Designing a minibinder for a SWIM-type domain-containing protein from unclassified Richelia

Target sequence: MQVSSALQSQVLSRYVLRDILYTLGRMNWEYKYNVHDLEYEFWTTGVWVKQAGTIISYRAIAQYWKEAAINQTEQLPVDKVRGGWLVSSIQDFTKKYFVYFNQGKGWQCECMKHRCWSNRIPNELPQLYKALNNKIFCHHVAAAYLHRE

Starting binder sequence: QELTPEARAAYEEIEAEAMEKFRMKAMSLYKKNGGSFSPEQKKFLDDLMAEIEEFLEDKLKDLLKNQ

Co-folded model of the target and the binder:
């Protein structure tokens, strides 16, 4: 199955790729790899990165997103409401997304990222889905999860 | 379940070594083709990565069991 370009851009940007490569010790800032010049291609088992001469596994991408979601929750207002939580958008704190837990589907959020990832990642990027433990969560879900206790 | 800091460091060393072997093979094939991969080379590298992922998954399970 071919991975759609819309999903690719949501899962990985050049800035995300740069951060992953830096964490893995594969990016040397002194040589000034221009972030806009990074070239990468989604393969079955990971993302090939030309300038790094290596593949970034979907396990590494999943770990990045898990950590990024947690790190982004420190700044997000969360309001407990009937049936779930209202979590502010990181771009505009007056915008709220409803987050809830469903017995059959797990944590759910009405934001575009969660909706897109839930609908597409299991089929288009099955090894990323496995690395996410067959669960999709965005930083709104992470924020609600941390506030549930 | 999360690894202890010591087990995480051990896992990261194991992962780094496996990925370096992958990188060396991928770069050799990439240079051989003048900056590209044939379909056969892509399949070979995908298969190699799948084997590495199984290996790393087994090591992670061992570390979680023994920490």
């Amino acid at each position: 199955m071919q991975v759609s370009s819309a999903l690719q851009s949501q899962v990985l940007s050049r800035y995300v790729l740069r951060d992953i490569l830096y964490t893995l010790g594969r990016m040397n800032w002194e040589y000034k790899y221009n972030v806009h010049d990074l070239e990468y291609e989604f393969w079955t088992t990971g993302v090939w990165v030309k300038q790094a001469g290596t593949i970034i596994s979907y396990r590494a991408i999943a770990q990045y997103w898990k950590e990024a979601a947690i790190n982004q929750t420190e700044q997000l207002p969360v309001d407990k409401v009937r049936g779930g939580w209202l979590v502010s958008s990181i771009q505009d704190f007056t915008k709220k997304y409803f987050v809830y837990f469903n017995q059959g589907k797990g944590w759910q959020c009405e934001c575009m990222k969660h909706r897109c990832w839930s609908n597409r990642i299991p089929n288009e990027l099955p090894q990323l889905y496995k690395a996410l433990n067959n669960k999709i969560f965005c930083h709104h879900v992470a924020a609600a999860y941390l506030h549930r206790e | 379940q999360e690894l202890t800091p010591e087990a995480r460091a051990a896992y990261e060393e194991i992962e780094a070594e496996a990925m370096e072997k992958f990188r060396m093979k991928a770069m050799s094939l990439y240079k051989k083709n003048g900056g590209s991969f044939s379909p056969e080379q892509k399949k070979f590298l995908d298969d190699l990565m799948a084997e590495i992922e199984e290996f790393l998954e087994d090591k992670l399970k061992d570390l979680l069991k023994n920490q």

All structures and binding effects here are computed estimates that only experiments could confirm.

1. Problem: With Glu15→Asn in its first helix, is the binder predicted to hold the target more tightly than the starting design does? Solution: Yes, more tightly. The starting design has no reliable placement on the target, whereas this one docks with Asn15 just grazing the target's Leu24 and Gly25. A neutral amide may suit that spot better than a charged carboxylate, though such light contact explains little. This design becomes the current lead.

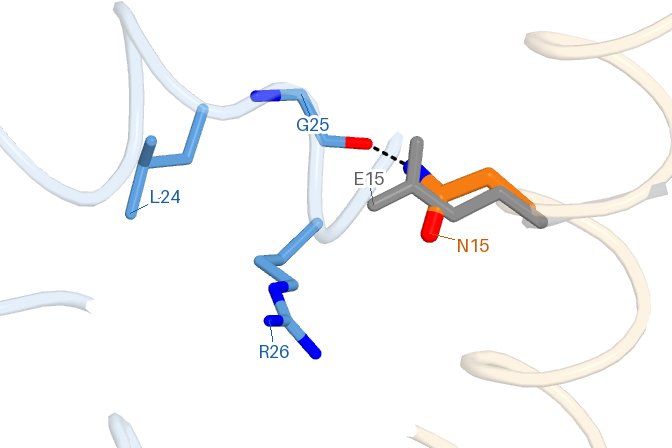
Glu15→Asn near the target's Leu24, Gly25 and Arg26, with the old binder laid onto the new pose, the old side chain gray, the new one orange and target residues blue. In every panel, a dashed line is a polar contact in that particular model; the description keeps to bonds found in a majority of the models.

2. Problem: How would Asn15→Ser change the binder's predicted interaction with the target? Solution: It would weaken it. The light touch of Asn15 on the target's Leu24 and Gly25 gives way to an uncertain placement of the whole binder. Serine is also neutral, so removing the original charge seems insufficient; the amide's reach or hydrogen bonding may matter. Asn15 stays.

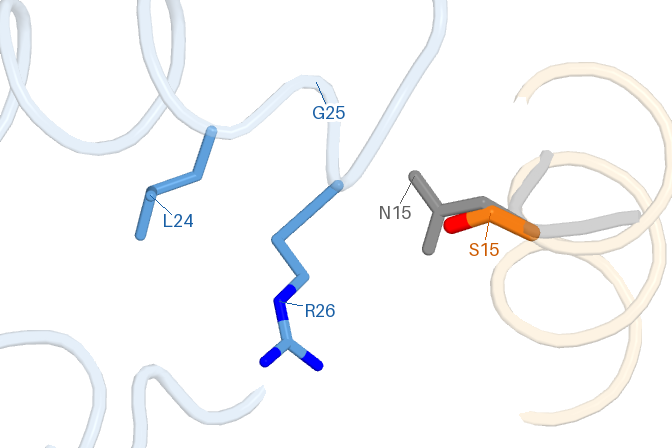
Asn15→Ser laid onto the earlier pose, beside the target's Leu24, Gly25 and Arg26.

3. Problem: Is Tyr30→Phe bad news for predicted binding? Solution: Yes, it suffers. In the binder's first helix, Tyr30 lies against the target's Lys50 and hydrogen-bonds to it. Phenylalanine keeps the ring but lacks the hydroxyl, and the design no longer docks convincingly, which suggests that the polar tip helps here. Tyr30 stays.

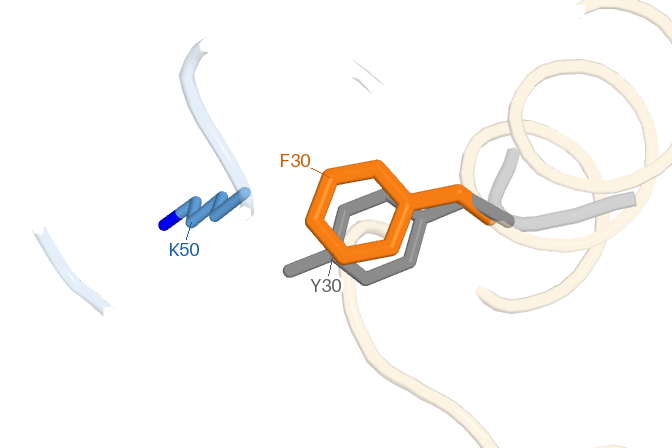
Tyr30→Phe beside the target's Lys50.

4. Problem: Is the Lys42→Ser design expected to be a stronger binder than the current lead? Solution: No, much weaker. From the binder's second helix, Lys42 forms a salt bridge with the target's Glu41 and rests against its Trp43. Serine offers neither a positive charge nor a long aliphatic stem, which probably explains why no dependable pose emerges. Lys42 stays.

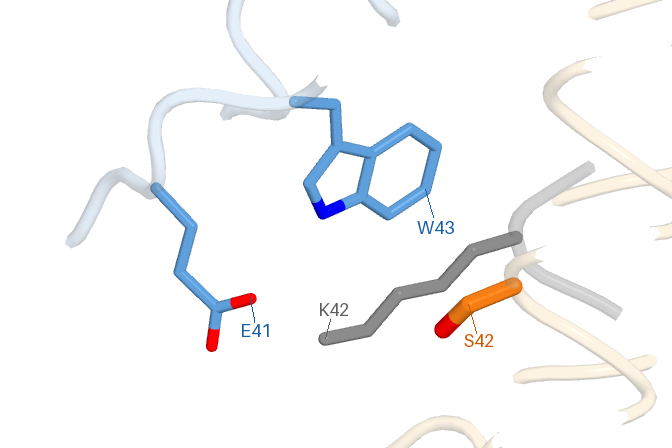
Lys42→Ser beside the target's Glu41 and Trp43.

5. Problem: Is modelled binding enhanced by Glu54→Asp + Glu57→Ile in the binder's second helix? Solution: Yes, it is enhanced. Previously the binder's Glu57 made a salt bridge with the target's Arg59, while Glu54 had no lasting contact. Now Asp54 supplies that bridge and Ile57 leans against the same arginine, although the binder's Glu53 loses its bridge to the target's Arg26. Combining charge pairing with nonpolar contact may suit Arg59, but neither change can be credited alone. Both enter the current lead.

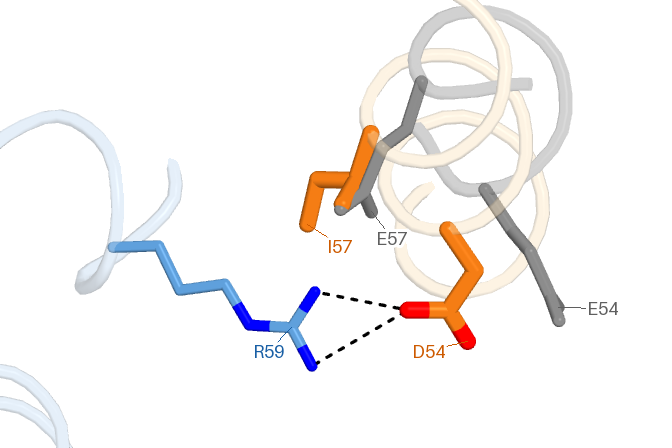
Glu54→Asp + Glu57→Ile around the target's Arg59.

6. Problem: Does Phe22→Tyr hurt predicted binding? Solution: Yes, severely. Phe22, in the binder's first helix, sits against the target's strand residues Thr54 and Ile55. With tyrosine, the binder cannot be placed reliably. The added hydroxyl may crowd this patch or be buried without a hydrogen-bonding partner. Phe22 stays.

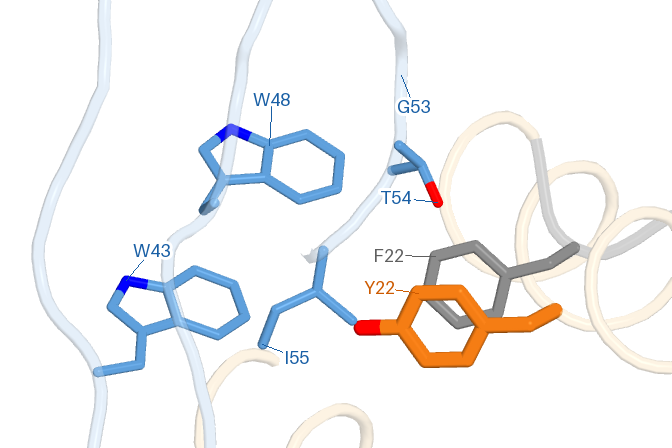
Phe22→Tyr among the target's Trp43, Trp48, Gly53, Thr54 and Ile55.

7. Problem: Is the design with Arg23→Tyr + Met49→Leu predicted to bind more tightly than the current lead? Solution: No, far more weakly. Arg23 in the binder's first helix touches the target's Gly53, and Met49 in the second touches the target's Ile55. Replacing these flexible side chains with a rigid ring and a branched one leaves the docking uncertain. Either could fit poorly, and their effects cannot be separated. Neither change is kept.

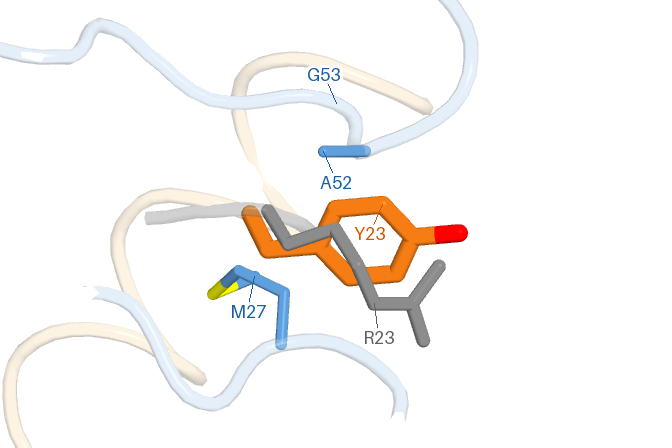
Arg23→Tyr laid onto the earlier pose, near the target's Met27, Ala52 and Gly53.

8. Problem: What would Lys42→Tyr do to the modelled interaction? Solution: It would weaken it greatly, leaving no trustworthy pose. A tyrosine on the binder could in principle stack with the target's Trp43, but it cannot replace lysine's salt bridge to the target's Glu41. With both a small and a large neutral residue faring badly, the charge looks important. Lys42 stays.

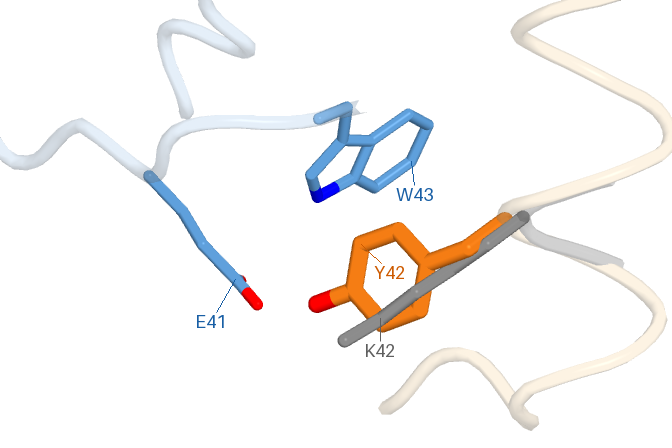
Lys42→Tyr laid onto the earlier pose, beside the target's Glu41 and Trp43.

9. Problem: Does Phe37→Tyr spell trouble for predicted binding? Solution: Yes, serious trouble. Phe37, in the loop between the binder's helices, nestles against the target's Trp43 and Trp48. The tyrosine version finds no convincing position. As at binder position 22, the site seems to favor a plain nonpolar ring, with little room or compensation for a hydroxyl. Phe37 stays.

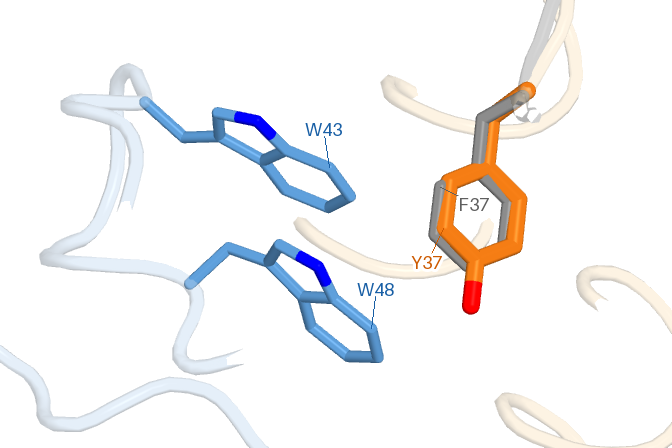
Phe37→Tyr laid onto the earlier pose, beside the target's Trp43 and Trp48.

10. Problem: Does Glu53→Asn give a stronger binder in the predictions? Solution: No, a much weaker one. Glu53, in the binder's second helix, hydrogen-bonds to the target's Ser57, and the pose becomes doubtful without it. The shorter asparagine may not reach that serine, and it also gives up a negative charge near the target's Arg26 and Arg59. Glu53 stays.

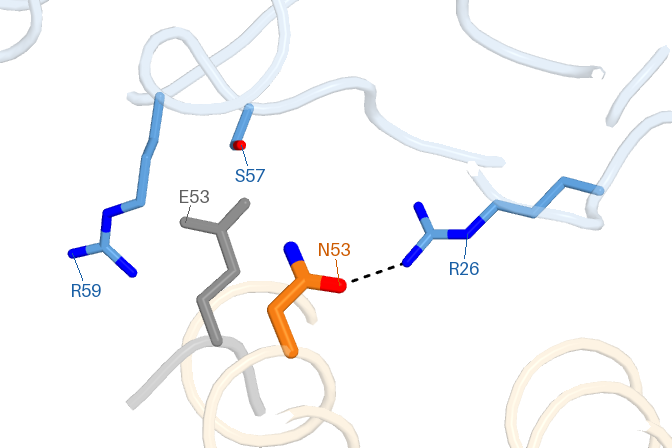
Glu53→Asn near the target's Arg26, Ser57 and Arg59.

11. Problem: Is computed binding improved by Glu12→Asn + Leu45→Val? Solution: No, it is sharply diminished, and the binder has no settled placement. Glu12 in the binder's first helix makes no persistent target contact, while Leu45 in the second rests on the target's Trp43. Valine's shorter reach is a plausible cause, but both new residues are also poorer helix formers, so either could contribute. Neither change is kept.

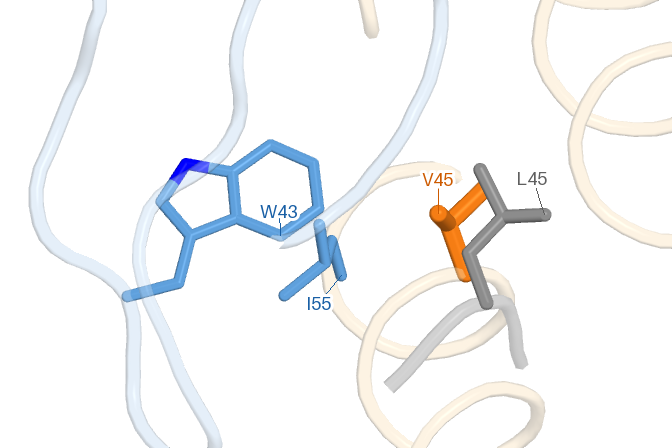
Leu45→Val beside the target's Trp43 and Ile55.

12. Problem: Does Asp46→Glu harm predicted binding? Solution: No, it helps greatly. Asp46, in the binder's second helix, lies against the target's Trp43, Thr44 and Thr45, hydrogen-bonding to the backbone of both threonines and to the Thr45 side chain. Glu46 preserves these interactions, though a bond from the binder's own backbone to Thr45 disappears. The contacts alone therefore do not explain the gain. The extra methylene may let the carboxylate meet this target loop with less strain, and glutamate generally suits helices better. Glu46 joins the current lead.

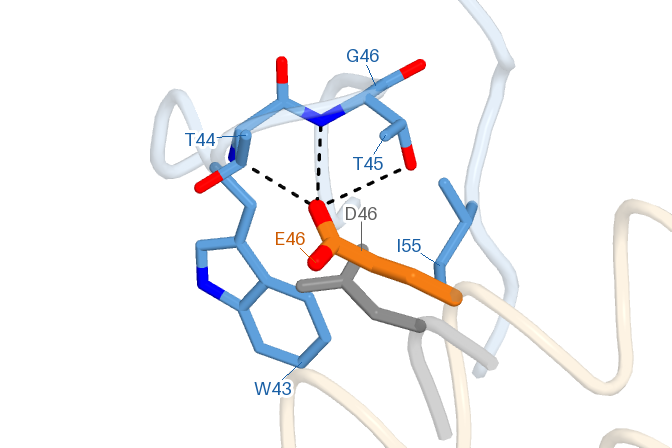
Asp46→Glu beside the target's Trp43, Thr44, Thr45, Gly46 and Ile55.

13. Problem: With Phe37→Trp + Lys42→Arg, is the binder expected to grip more tightly than the current lead? Solution: No, much less tightly. The binder's Trp37 still meets the target's Trp43 and Trp48, and Arg42 retains both the salt bridge to the target's Glu41 and the contact with Trp43. Elsewhere, the binder's Tyr30 loses touch with the target's Lys50. The bulkier pair may shift the fit, but the contacts hardly account for so large a drop, and neither change is isolated. Both are discarded.

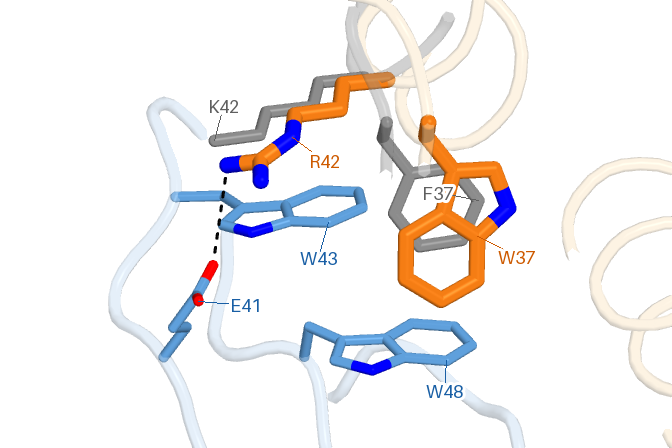
Phe37→Trp + Lys42→Arg beside the target's Glu41, Trp43 and Trp48.

14. Problem: How would Leu45→Phe affect predicted binding? Solution: It likely would not change it. Where the binder's leucine rests on the target's Trp43, phenylalanine only brushes Trp43 and Ile55. Meanwhile, the binder's Met27 gains contact with the target's Gly53, and its Tyr30 with the target's Trp48. These adjustments may offset the looser local fit. The current lead keeps Leu45.

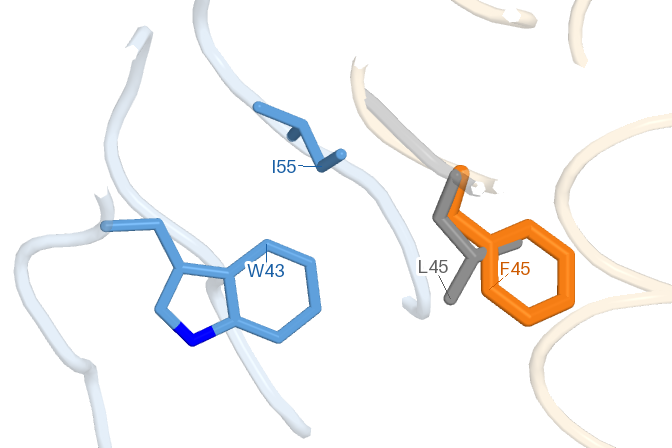
Leu45→Phe beside the target's Trp43 and Ile55.

15. Problem: Is Glu46→Pro + Ala50→Pro bad news for modelled binding? Solution: Yes, very bad, and no credible pose remains. Proline at binder position 46 removes the carboxylate that bonds to the target's Thr44 and Thr45. The binder's Ala50 has no regular target contact, but proline lacks a backbone amide hydrogen, so either change could distort the second helix. Neither is kept.

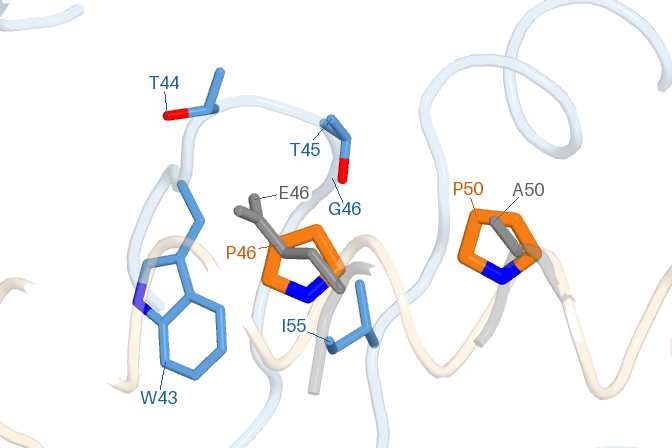
Glu46→Pro + Ala50→Pro laid onto the earlier pose, near the target's Trp43, Thr44, Thr45, Gly46 and Ile55.

16. Problem: Is the Asn15→Gln + Arg23→Phe design a stronger predicted binder than the current lead? Solution: No, about equivalent. In the current lead, Asn15 hydrogen-bonds to the backbone of the target's Leu24; Gln15 bonds to the target's Thr23 backbone instead and lies against Leu24. Phe23 keeps arginine's contact with the target's Gly53 and also reaches its Arg26 and Ala52. The binder's Glu20 gains a salt bridge to Arg26, while its Tyr30 loses contact with the target's Lys50. Gains and losses may cancel, and neither change is carried forward.

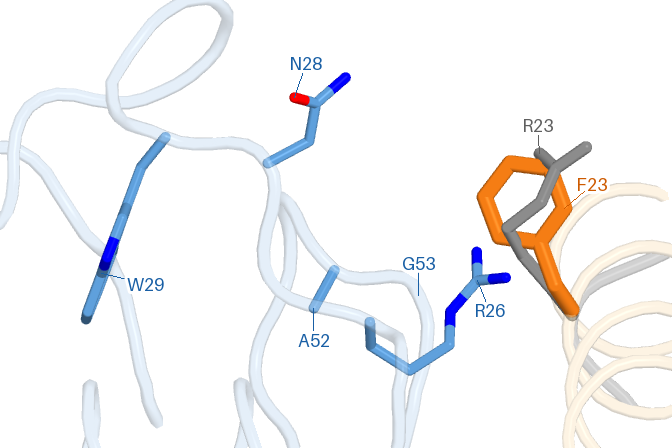
Arg23→Phe near the target's Arg26, Asn28, Trp29, Ala52 and Gly53.

The best design overall is design 12, carrying Glu15→Asn + Asp46→Glu + Glu54→Asp + Glu57→Ile. It has a confidently modelled interface and is predicted to bind far better than the starting design.

Final binder sequence: QELTPEARAAYEEINAEAMEKFRMKAMSLYKKNGGSFSPEQKKFLEDLMAEIEDFLIDKLKDLLKNQ

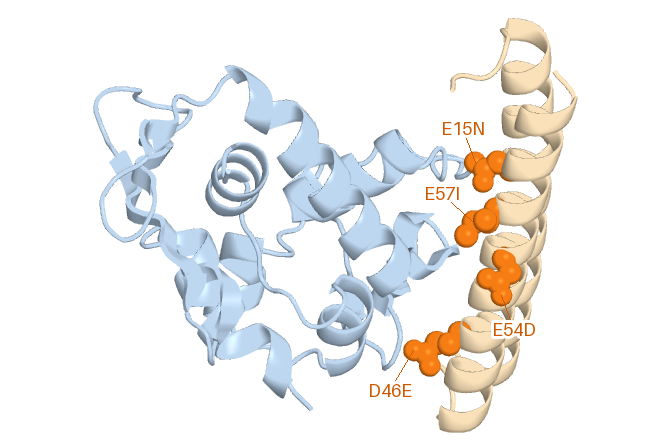
The whole final complex, with the target pale blue, the binder pale orange and side chains that differ from the start shown as orange spheres.

The predictions favor a nonpolar center on the binder: Phe22 against the target's Thr54 and Ile55, Phe37 against its Trp43 and Trp48, and leucine or phenylalanine at position 45 beside Trp43. In the final model, the binder's Ala26 and Met27 also cover the target's Trp48, its Met19 and Met49 meet the target's Arg26, and its Arg23 touches the target's Gly53.

Around that center, they favor well-placed polar groups: an amide at binder position 15 near the target's Leu24 backbone, Tyr30 by its Lys50, Lys42 opposite its Glu41, and glutamate rather than aspartate at position 46 for its Thr44 and Thr45. The binder's Glu53 bonds to the target's Ser57 and, in the final model, again pairs with Arg26. The binder's Asp54 pairs with the target's Arg59; it is favored together with Ile57, which has no steady contact in the final model.

The predictions argue against adding a hydroxyl to the binder's Phe22 or Phe37, removing the one on Tyr30, placing serine or glutamate at position 15, or losing the charge at 42 or 53. They also disfavor enlarging residues 37 and 42 together, Arg23→Tyr + Met49→Leu, Glu12→Asn + Leu45→Val, and paired prolines in the second helix.